Client: My target is the plasmid maintenance system killer protein from Bradyrhizobium, or possibly one domain of it.

Target sequence: MNTFADERTEDVFHGRHRTDVPESVARRAARQIDILLAAARLEDCRIAGRGRIAKRRNTAPPTFCCNTEGQWWITFQWQLEKAVNIALEDTG

Starting binder: MMTVGERIVEALERAAREVVEEARRRPDFSSLEDLAEARKRLRLLVYLSLDRLYEAGVSEEEFERAAARLLEIFDAAVDAVEEIQRERRQ

A model of the two together, with the target as the first chain:
């Protein structure tokens, strides 16, 4: 199981500069991911989503998402009592 | 009169401010390890607040409002301690 779905998301979490991610988005996403990684149960992930998370339709395994800023979203799956395959996505 | 969720949020605000103030007043707060410890303490405070919300059995609406505030408080406090660390690193 991979913690991050891709190198971009991993770089954002570790504070490494990315030219393809706005700085405000990267900063917010890093903090949301920090919360997701410390969550003990799926319900705790609602903190990262400001009180709510959405479930993406027709995914296997179930994929959850929360908004970072504008068209930027974080997606993740919940397996073995932790968030996995965390991705920062531009849905625009 | 404040709701239970509002009281829990206010308590986190106070505790998070204390973490930031402690970092600011410690002259030796400068390393990435110091920052990691401060972030860990802030995360723990958020989760303690979350446990209080669960224990209080607040409504779904109150939970959503409080959770949004908890993230905002965490974000601002991490910002502050990161800035302190950045100003003091070599």
């Amino acid at each position: 199981m991979n913690t991050f779905a891709d190198e971009r998301t991993e770089d954002v979490f570790h504070g490494r500069h990315r030219t393809d991610v706005p700085e405000s988005v990267a900063r917010r996403a890093a903090r949301q991911i920090d919360i997701l990684l410390a969550a003990a149960r799926l319900e705790d992930c609602r903190i990262a989503g400001r009180g709510r998370i959405a479930k993406r339709r027709n995914t296997a395994p179930p994929t959850f998402c929360c908004n970072t800023e504008g068209q930027w979203w974080i997606t993740f799956q919940w397996q073995l009592e932790k968030a996995v395959n965390i991705a920062l996505e531009d849905t625009g | 009169m404040m709701t239970v969720g509002e009281r829990i949020v206010e308590a986190l605000e106070r505790a998070a401010r204390e973490v930031v103030e402690e970092a600011r007043r410690r002259p030796d707060f400068s390393s990435l390890e110091d920052l990691a410890e401060a972030r860990k303490r802030l995360r723990l405070l958020v989760y303690l607040s979350l446990d209080r919300l669960y224990e209080a059995g607040v409504s779904e609406e109150e939970f959503e409002r409080a959770a949004a505030r908890l993230l905002e408080i965490f974000d601002a406090a991490v910002d502050a301690v990161e800035e302190i660390q950045r100003e003091r690193r070599q």

How does this 90-residue minibinder sit?

Consultant: It meets the target with helices 2 and 3. On helix 2, Arg39 and Arg43 form salt bridges with target Asp34, Tyr47 lies against target Ala38 and Ala39, Leu50 covers target Asp44 and Ile47, and Asp51 pairs with target Arg41. Helix 3 offers acidic side chains to target Arg31, Arg46 and Arg52, with Phe63, Leu71 and Phe74 adding nonpolar contact. Every structure and binding outcome here is computed, not measured.

Client: What does p.Glu64Arg do on binder helix 3?

Consultant: It ranks about the same, so the starting design stays. Glu64 forms a salt bridge with target Arg52. Arginine still touches target Gly51 and Arg52 but brings positive charge near target Arg46 and Arg52, which suggests that this bridge contributes little.

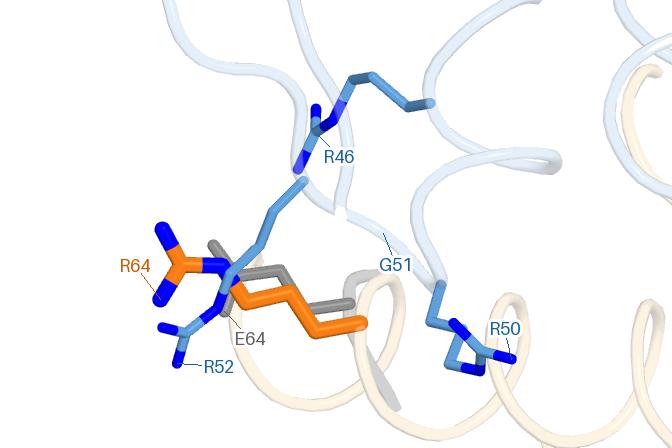
Binder p.Glu64Arg near target Arg46, Arg50, Gly51 and Arg52, with the old side chain gray, the new one orange and target residues blue. The close-ups each come from a single predicted structure, whose polar contacts are dashed; the text counts only contacts that most of the models share.

Client: And p.Tyr47Val with p.Tyr54Asp, on helix 2?

Consultant: That ranks far worse, with no reliable placement of the binder. Tyr47 hydrogen-bonds to the backbone of target Ile35, while Tyr54 rests against target Arg41 and hydrogen-bonds to target Asp44. Both replacements probably cover too little surface, and aspartate may repel that target acid, but their effects can't be separated.

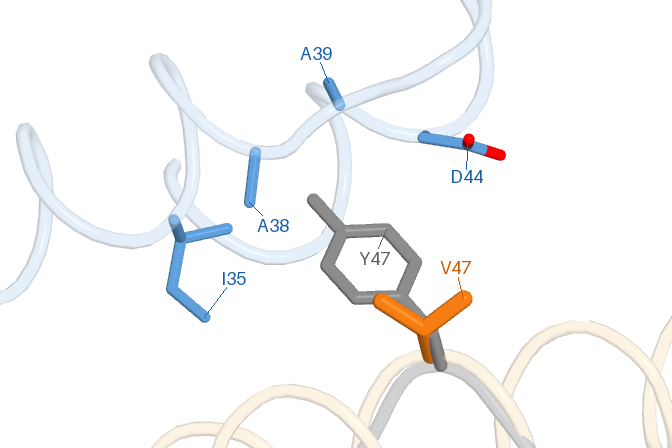
Binder p.Tyr47Val, overlaid on the earlier pose, with target Ile35, Ala38, Ala39 and Asp44.

Client: What about p.Arg39Lys plus p.Ala68Trp?

Consultant: These are predicted to destabilize the complex greatly, leaving its arrangement uncertain. Lysine keeps the charge that binder Arg39 offers target Asp34, but has fewer hydrogen-bond donors. Tryptophan may be too bulky where binder Ala68 meets target Arg50. Either could be responsible.

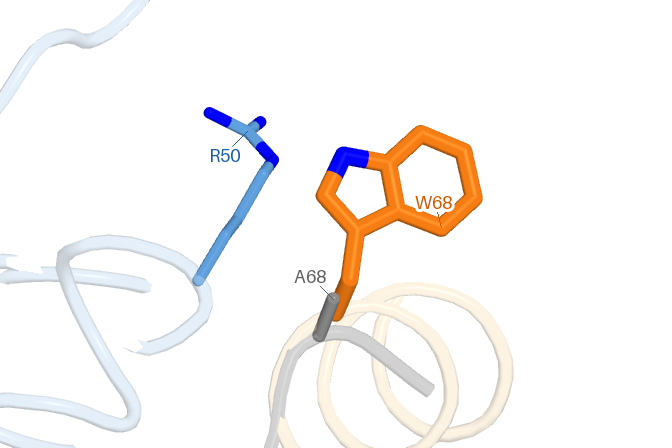
Binder p.Ala68Trp beside target Arg50.

Client: Suppose helix 3 takes p.Phe63Asp and p.Val78Glu.

Consultant: The design ranks far worse and has no dependable docking. Phe63 lies against target Arg46, and Val78 only grazes target Arg31. Acids might seem natural partners for arginines, but an arginine also has a long stem and a flat face that a ring can cover, so losing Phe63 may matter.

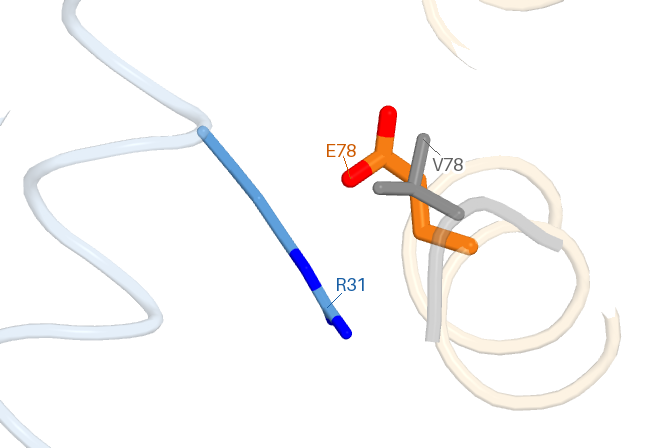
Binder p.Val78Glu beside target Arg31.

Client: How do p.Ala68Val and p.Leu71Ile fare?

Consultant: Far worse in the ranking, with the binder's position unresolved. Binder Ala68 touches target Arg50, and Leu71 touches target Ala48 and Arg50. Both positions stay nonpolar, so shape is the likely problem, though I can't say at which.

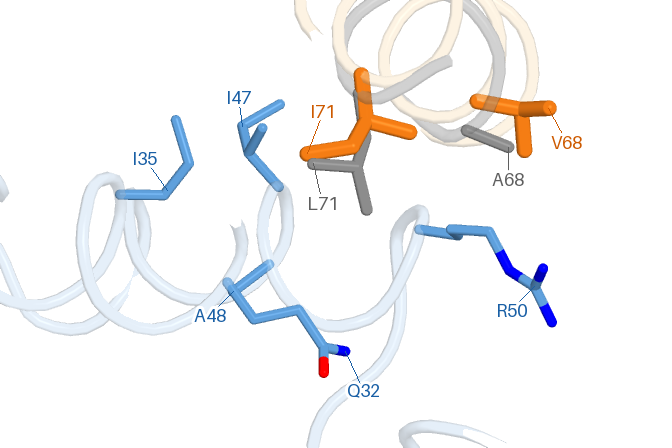
Binder p.Leu71Ile and p.Ala68Val with target Gln32, Ile35, Ile47, Ala48 and Arg50.

Client: This step combines p.Ala67Gly and p.Asp79Asn, both on helix 3.

Consultant: It ranks better and becomes the best design so far. Ala67 skims target Ile47, Arg50 and Gly51, whereas glycine skims only Ile47. Asn79 gives up the salt bridge to target Arg31, keeping a faint contact.

Elsewhere, binder Arg39 gains a hydrogen bond to the backbone of target Phe13 and binder Val46 reaches target Ala38, while binder Tyr47 loses its backbone hydrogen bond. Removing a methyl group may let the helices settle differently, but this step can't divide the credit.

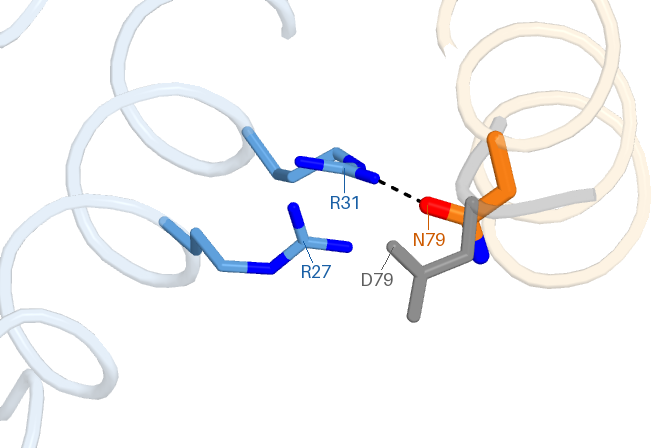
Binder p.Asp79Asn with target Arg27 and Arg31.

Client: With those carried forward, what does p.Phe74His do?

Consultant: It is predicted to stabilize the complex greatly, and is kept. On helix 3, both rings lie against target Asp34 and Ile35, so the contacts don't explain the gain. Plausibly a smaller, polar ring is more comfortable beside the acid while still covering the isoleucine.

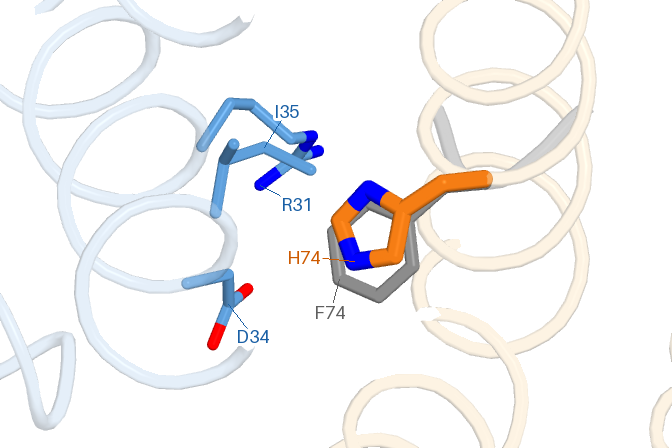
Binder p.Phe74His with target Arg31, Asp34 and Ile35.

Client: What happens with p.Leu50Val and p.Phe63Ile?

Consultant: The ranking falls a long way, and no trustworthy complex emerges. Binder Leu50 and Phe63 both contact target Ile47, from different helices, and also touch target Asp44 and Arg46 respectively. The smaller replacements may fail to reach across that patch.

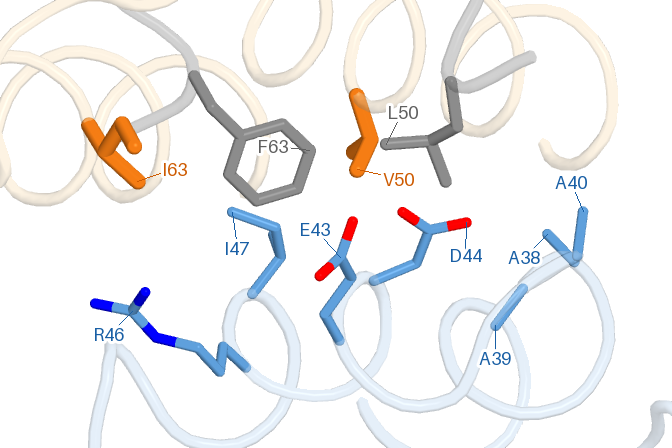
Binder p.Leu50Val and p.Phe63Ile with target Ala38, Ala39, Ala40, Glu43, Asp44, Arg46 and Ile47.

Client: And p.Arg43His together with p.Leu50Lys?

Consultant: This pair ranks far worse, without a well-defined binding position. Binder Arg43 bridges to target Asp34 and lies along target Leu37, a role that the shorter, mostly neutral histidine is unlikely to fill. Lysine, meanwhile, puts a charge where leucine covers target Ile47.

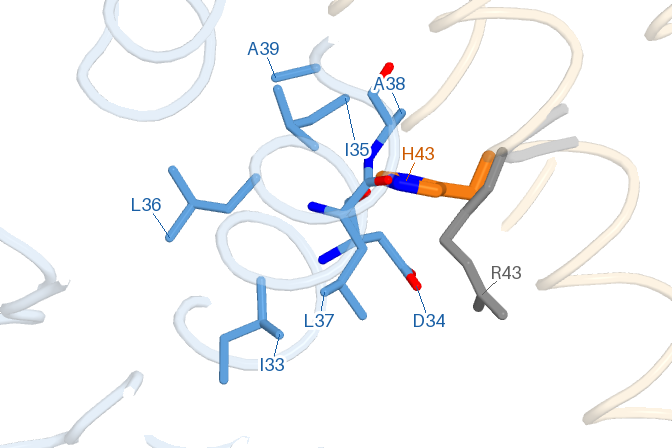
Binder p.Arg43His, overlaid on the earlier pose, with target residues Ile33 through Ala39.

Client: What about p.Ala36Ser on helix 2?

Consultant: The ranking is essentially unchanged, and it isn't adopted. Neither side chain makes a lasting target contact. Elsewhere, target Arg27 loses both its salt bridge to binder Glu82 and its like-charge approach to binder Arg86, changes that may offset each other.

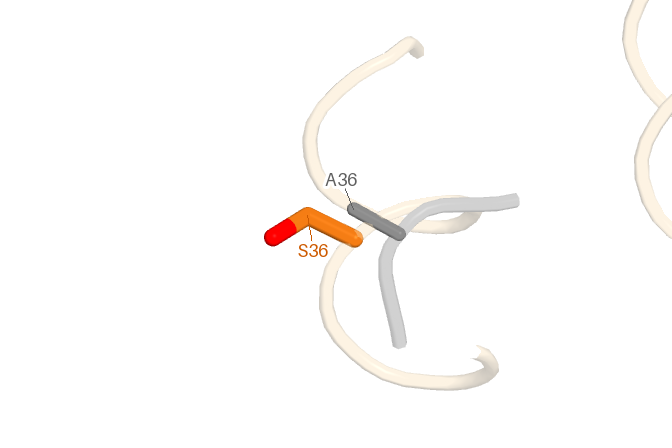
Binder p.Ala36Ser, with no target residue near enough to draw.

Client: How about p.Arg43Lys with p.Leu50Lys?

Consultant: Strong destabilization is predicted, and the docking is again uncertain. Keeping a positive charge at binder position 43, opposite target Asp34, isn't enough. Both variants with Lys50 suffer, which casts suspicion on a charge against target Ile47, but both also lose binder Arg43.

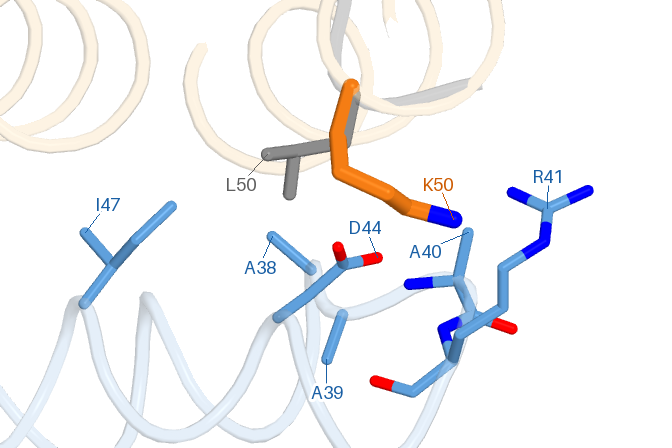
Binder p.Leu50Lys, overlaid on the earlier pose, with target Ala38, Ala39, Ala40, Arg41, Asp44 and Ile47.

Client: What comes of p.Phe63Leu and p.Glu82Gln?

Consultant: They rank worse. Leu63 lacks the ring's steady contact with target Arg46 and Ile47. Further along helix 3, Gln82 trades salt bridges with target Arg27 and Arg31 for hydrogen bonds. Binder Asp75 gains a bridge to target Arg31, but binder Asp51 loses its bridge to target Arg41. Either mutation could account for the decline.

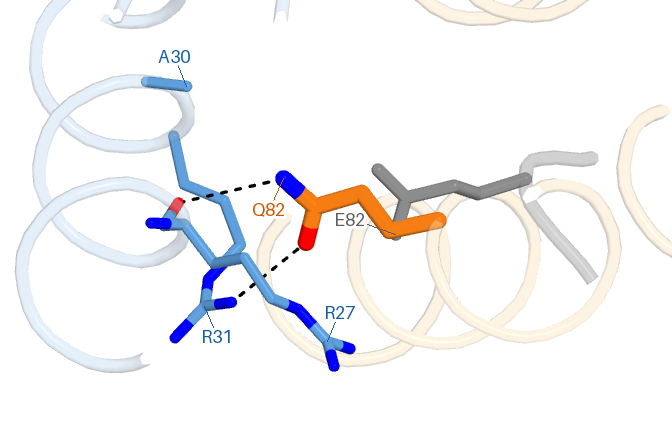
Binder p.Glu82Gln with target Arg27, Ala30 and Arg31.

Client: And p.Glu60Arg alone?

Consultant: It ranks far worse. On helix 3, Glu60 forms a salt bridge with target Arg46, and arginine replaces that attraction with like charges side by side. Binder Tyr47 also loses touch with target Ala39. This charge pairing appears to matter much more than the one at binder position 64.

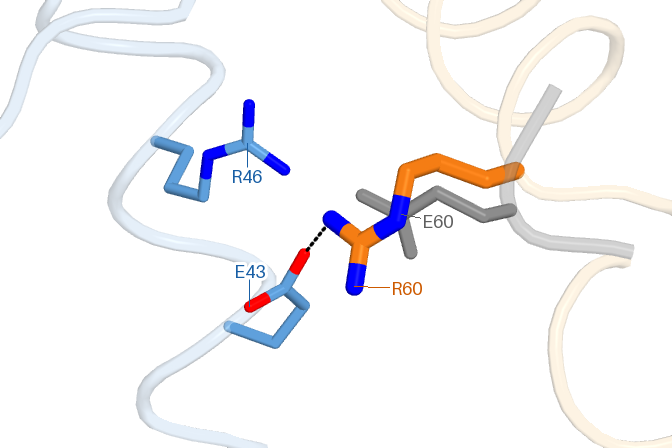
Binder p.Glu60Arg with target Glu43 and Arg46.

Client: What if p.Gly67Ala restores the original residue?

Consultant: That is predicted to destabilize the complex substantially, so glycine stays. Alanine presses against target Ile47, which glycine only brushes, and binder Tyr54 gains a hydrogen bond to target Asp44. Added contact is no guarantee of a better fit. Alanine usually favors a helix, but here its methyl group may obstruct close approach.

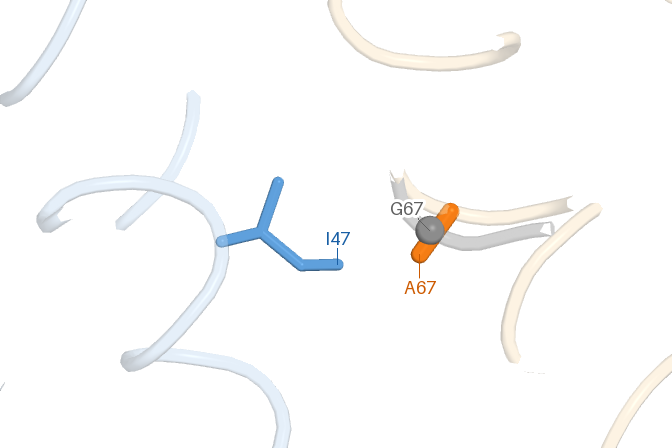
Binder p.Gly67Ala beside target Ile47.

Client: This step pairs p.Ala15Gly with p.Leu71Val.

Consultant: It ranks better, giving a new best design so far. Position 15, on binder helix 1, has no steady target contact either way. Val71 retains leucine's contacts with target Ile35 and Ile47, and may fit them more snugly. As with p.Ala36Ser, binder Glu82 and Arg86 disengage from target Arg27. The contacts don't settle which mutation helps.

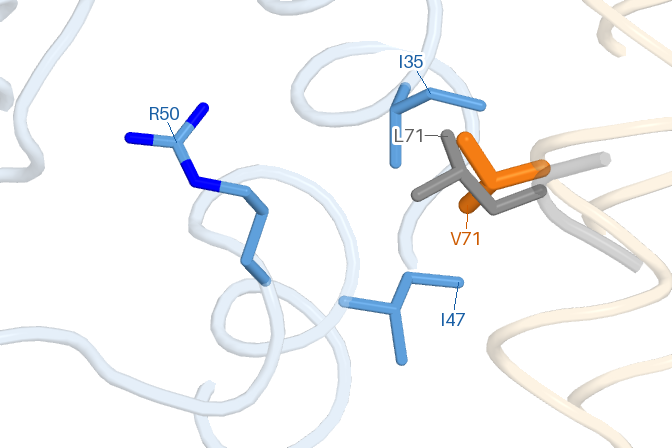
Binder p.Leu71Val with target Ile35, Ile47 and Arg50.

Client: From there, what do p.Arg43Tyr and p.Phe63Trp do?

Consultant: They rank far worse. Tyr43 still lies against target Asp34, Leu37 and Ala38, but the salt bridge is gone. Trp63 keeps target Arg46 and Ile47 and adds target Asp44. Binder His74 gains a hydrogen bond to target Asp34, while binder Val71 loses target Ile35. The missing charge or the larger ring could be the cause.

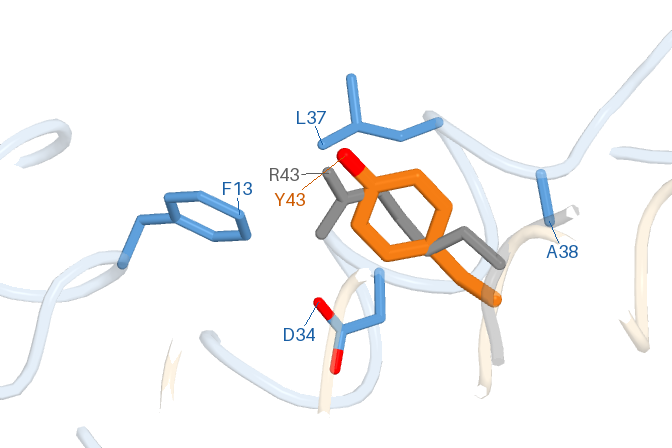
Binder p.Arg43Tyr with target Phe13, Asp34, Leu37 and Ala38.

Client: Does p.Glu60Arg behave differently in the current design?

Consultant: It ranks worse, though less severely than before. Arginine now finds a salt bridge with target Glu43, which may soften the loss. It still sits close to target Arg46, however, and binder Phe63 loses contact with that residue. Glu60 stays.

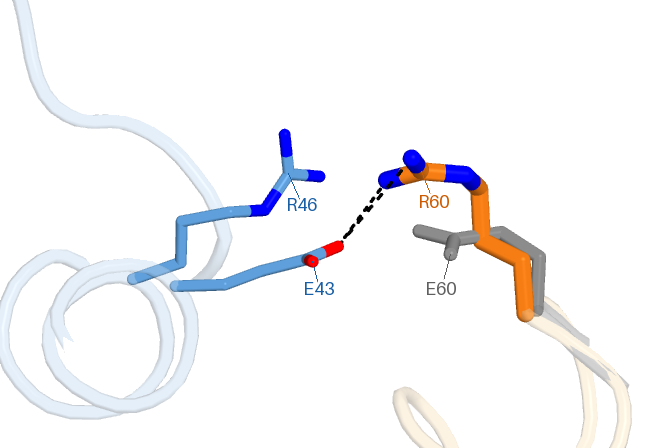
Binder p.Glu60Arg in the current design, with target Glu43 and Arg46.

Client: What about p.Arg39Val and p.Val71Arg?

Consultant: A large destabilization is predicted, with no clear placement on the target. Valine can't reproduce binder Arg39's bridge to target Asp34 or its hydrogen bond to the backbone of target Phe13. Arginine at binder position 71 puts a long, charged group where valine meets target Ile35 and Ile47. Both look costly, but neither is isolated.

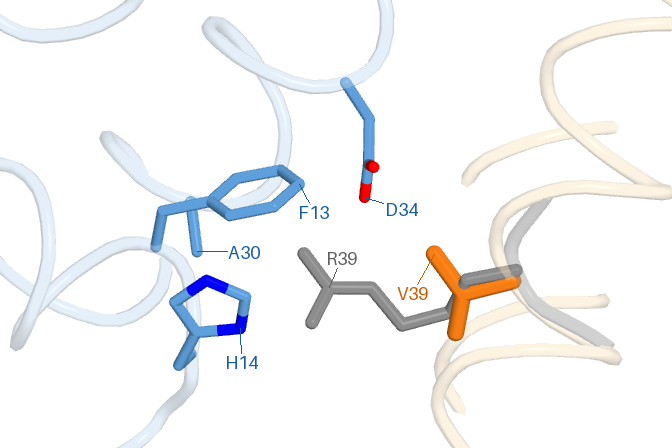
Binder p.Arg39Val, overlaid on the earlier pose, with target Phe13, His14, Ala30 and Asp34.

Client: And p.Leu50Gly?

Consultant: By itself it ranks far worse and leaves the binding position in doubt. Glycine removes the side chain covering target Asp44 and Ile47, and may also loosen binder helix 2. Together with the valine and lysine variants, this suggests the position needs leucine's nonpolar reach.

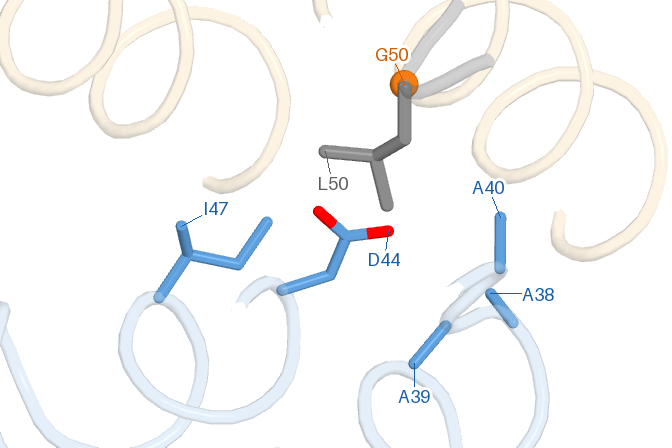
Binder p.Leu50Gly, overlaid on the earlier pose, with target Ala38, Ala39, Ala40, Asp44 and Ile47.

Client: Which design is best overall?

Consultant: The one carrying p.Ala15Gly, p.Ala67Gly, p.Leu71Val, p.Phe74His and p.Asp79Asn. It ranks far better than the start, and its interface is confidently predicted.

Final binder: MMTVGERIVEALERGAREVVEEARRRPDFSSLEDLAEARKRLRLLVYLSLDRLYEAGVSEEEFERAGARLVEIHDAAVNAVEEIQRERRQ

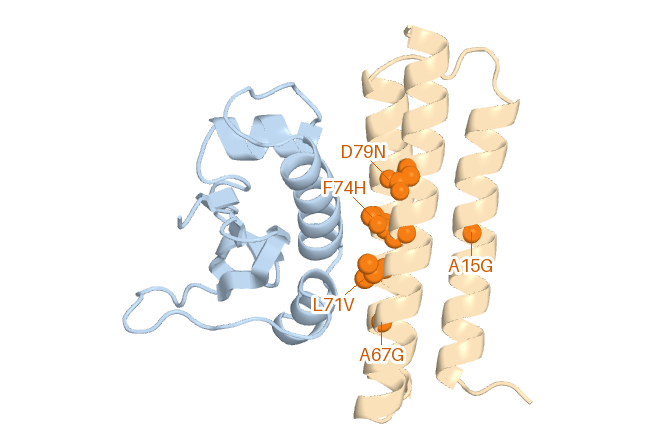
The whole final complex, with the target pale blue, the binder pale orange and side chains that differ from the start as orange spheres.

Client: So what does this target want from a binder?

Consultant: The predictions favor a close nonpolar fit around target Ile35 and Ile47, bordered by matched charges. Binder Leu50, Phe63 and Val71 supply that fit, with Gly67 apparently leaving room and His74 offering a polar ring beside target Asp34. Binder Tyr47 covers target Ala38 through Ala40.

Around this patch, the favored design sets Arg39 and Arg43 against target Asp34, and Glu60 against target Arg46. Binder Asp51 and Tyr54 meet target Arg41, Glu82 pairs with target Arg31, and neutral Asn79 hydrogen-bonds to target Arg27 and Arg31.

Single mutations give the clearest guidance on the binder: keep Leu50, Glu60, Gly67 and His74, while positions 36 and 64 tolerate the changes tried. Paired mutations argue more tentatively against replacing Arg39, Arg43, Phe63 or the interface tyrosines, enlarging Ala68, or placing charge against the target's isoleucines.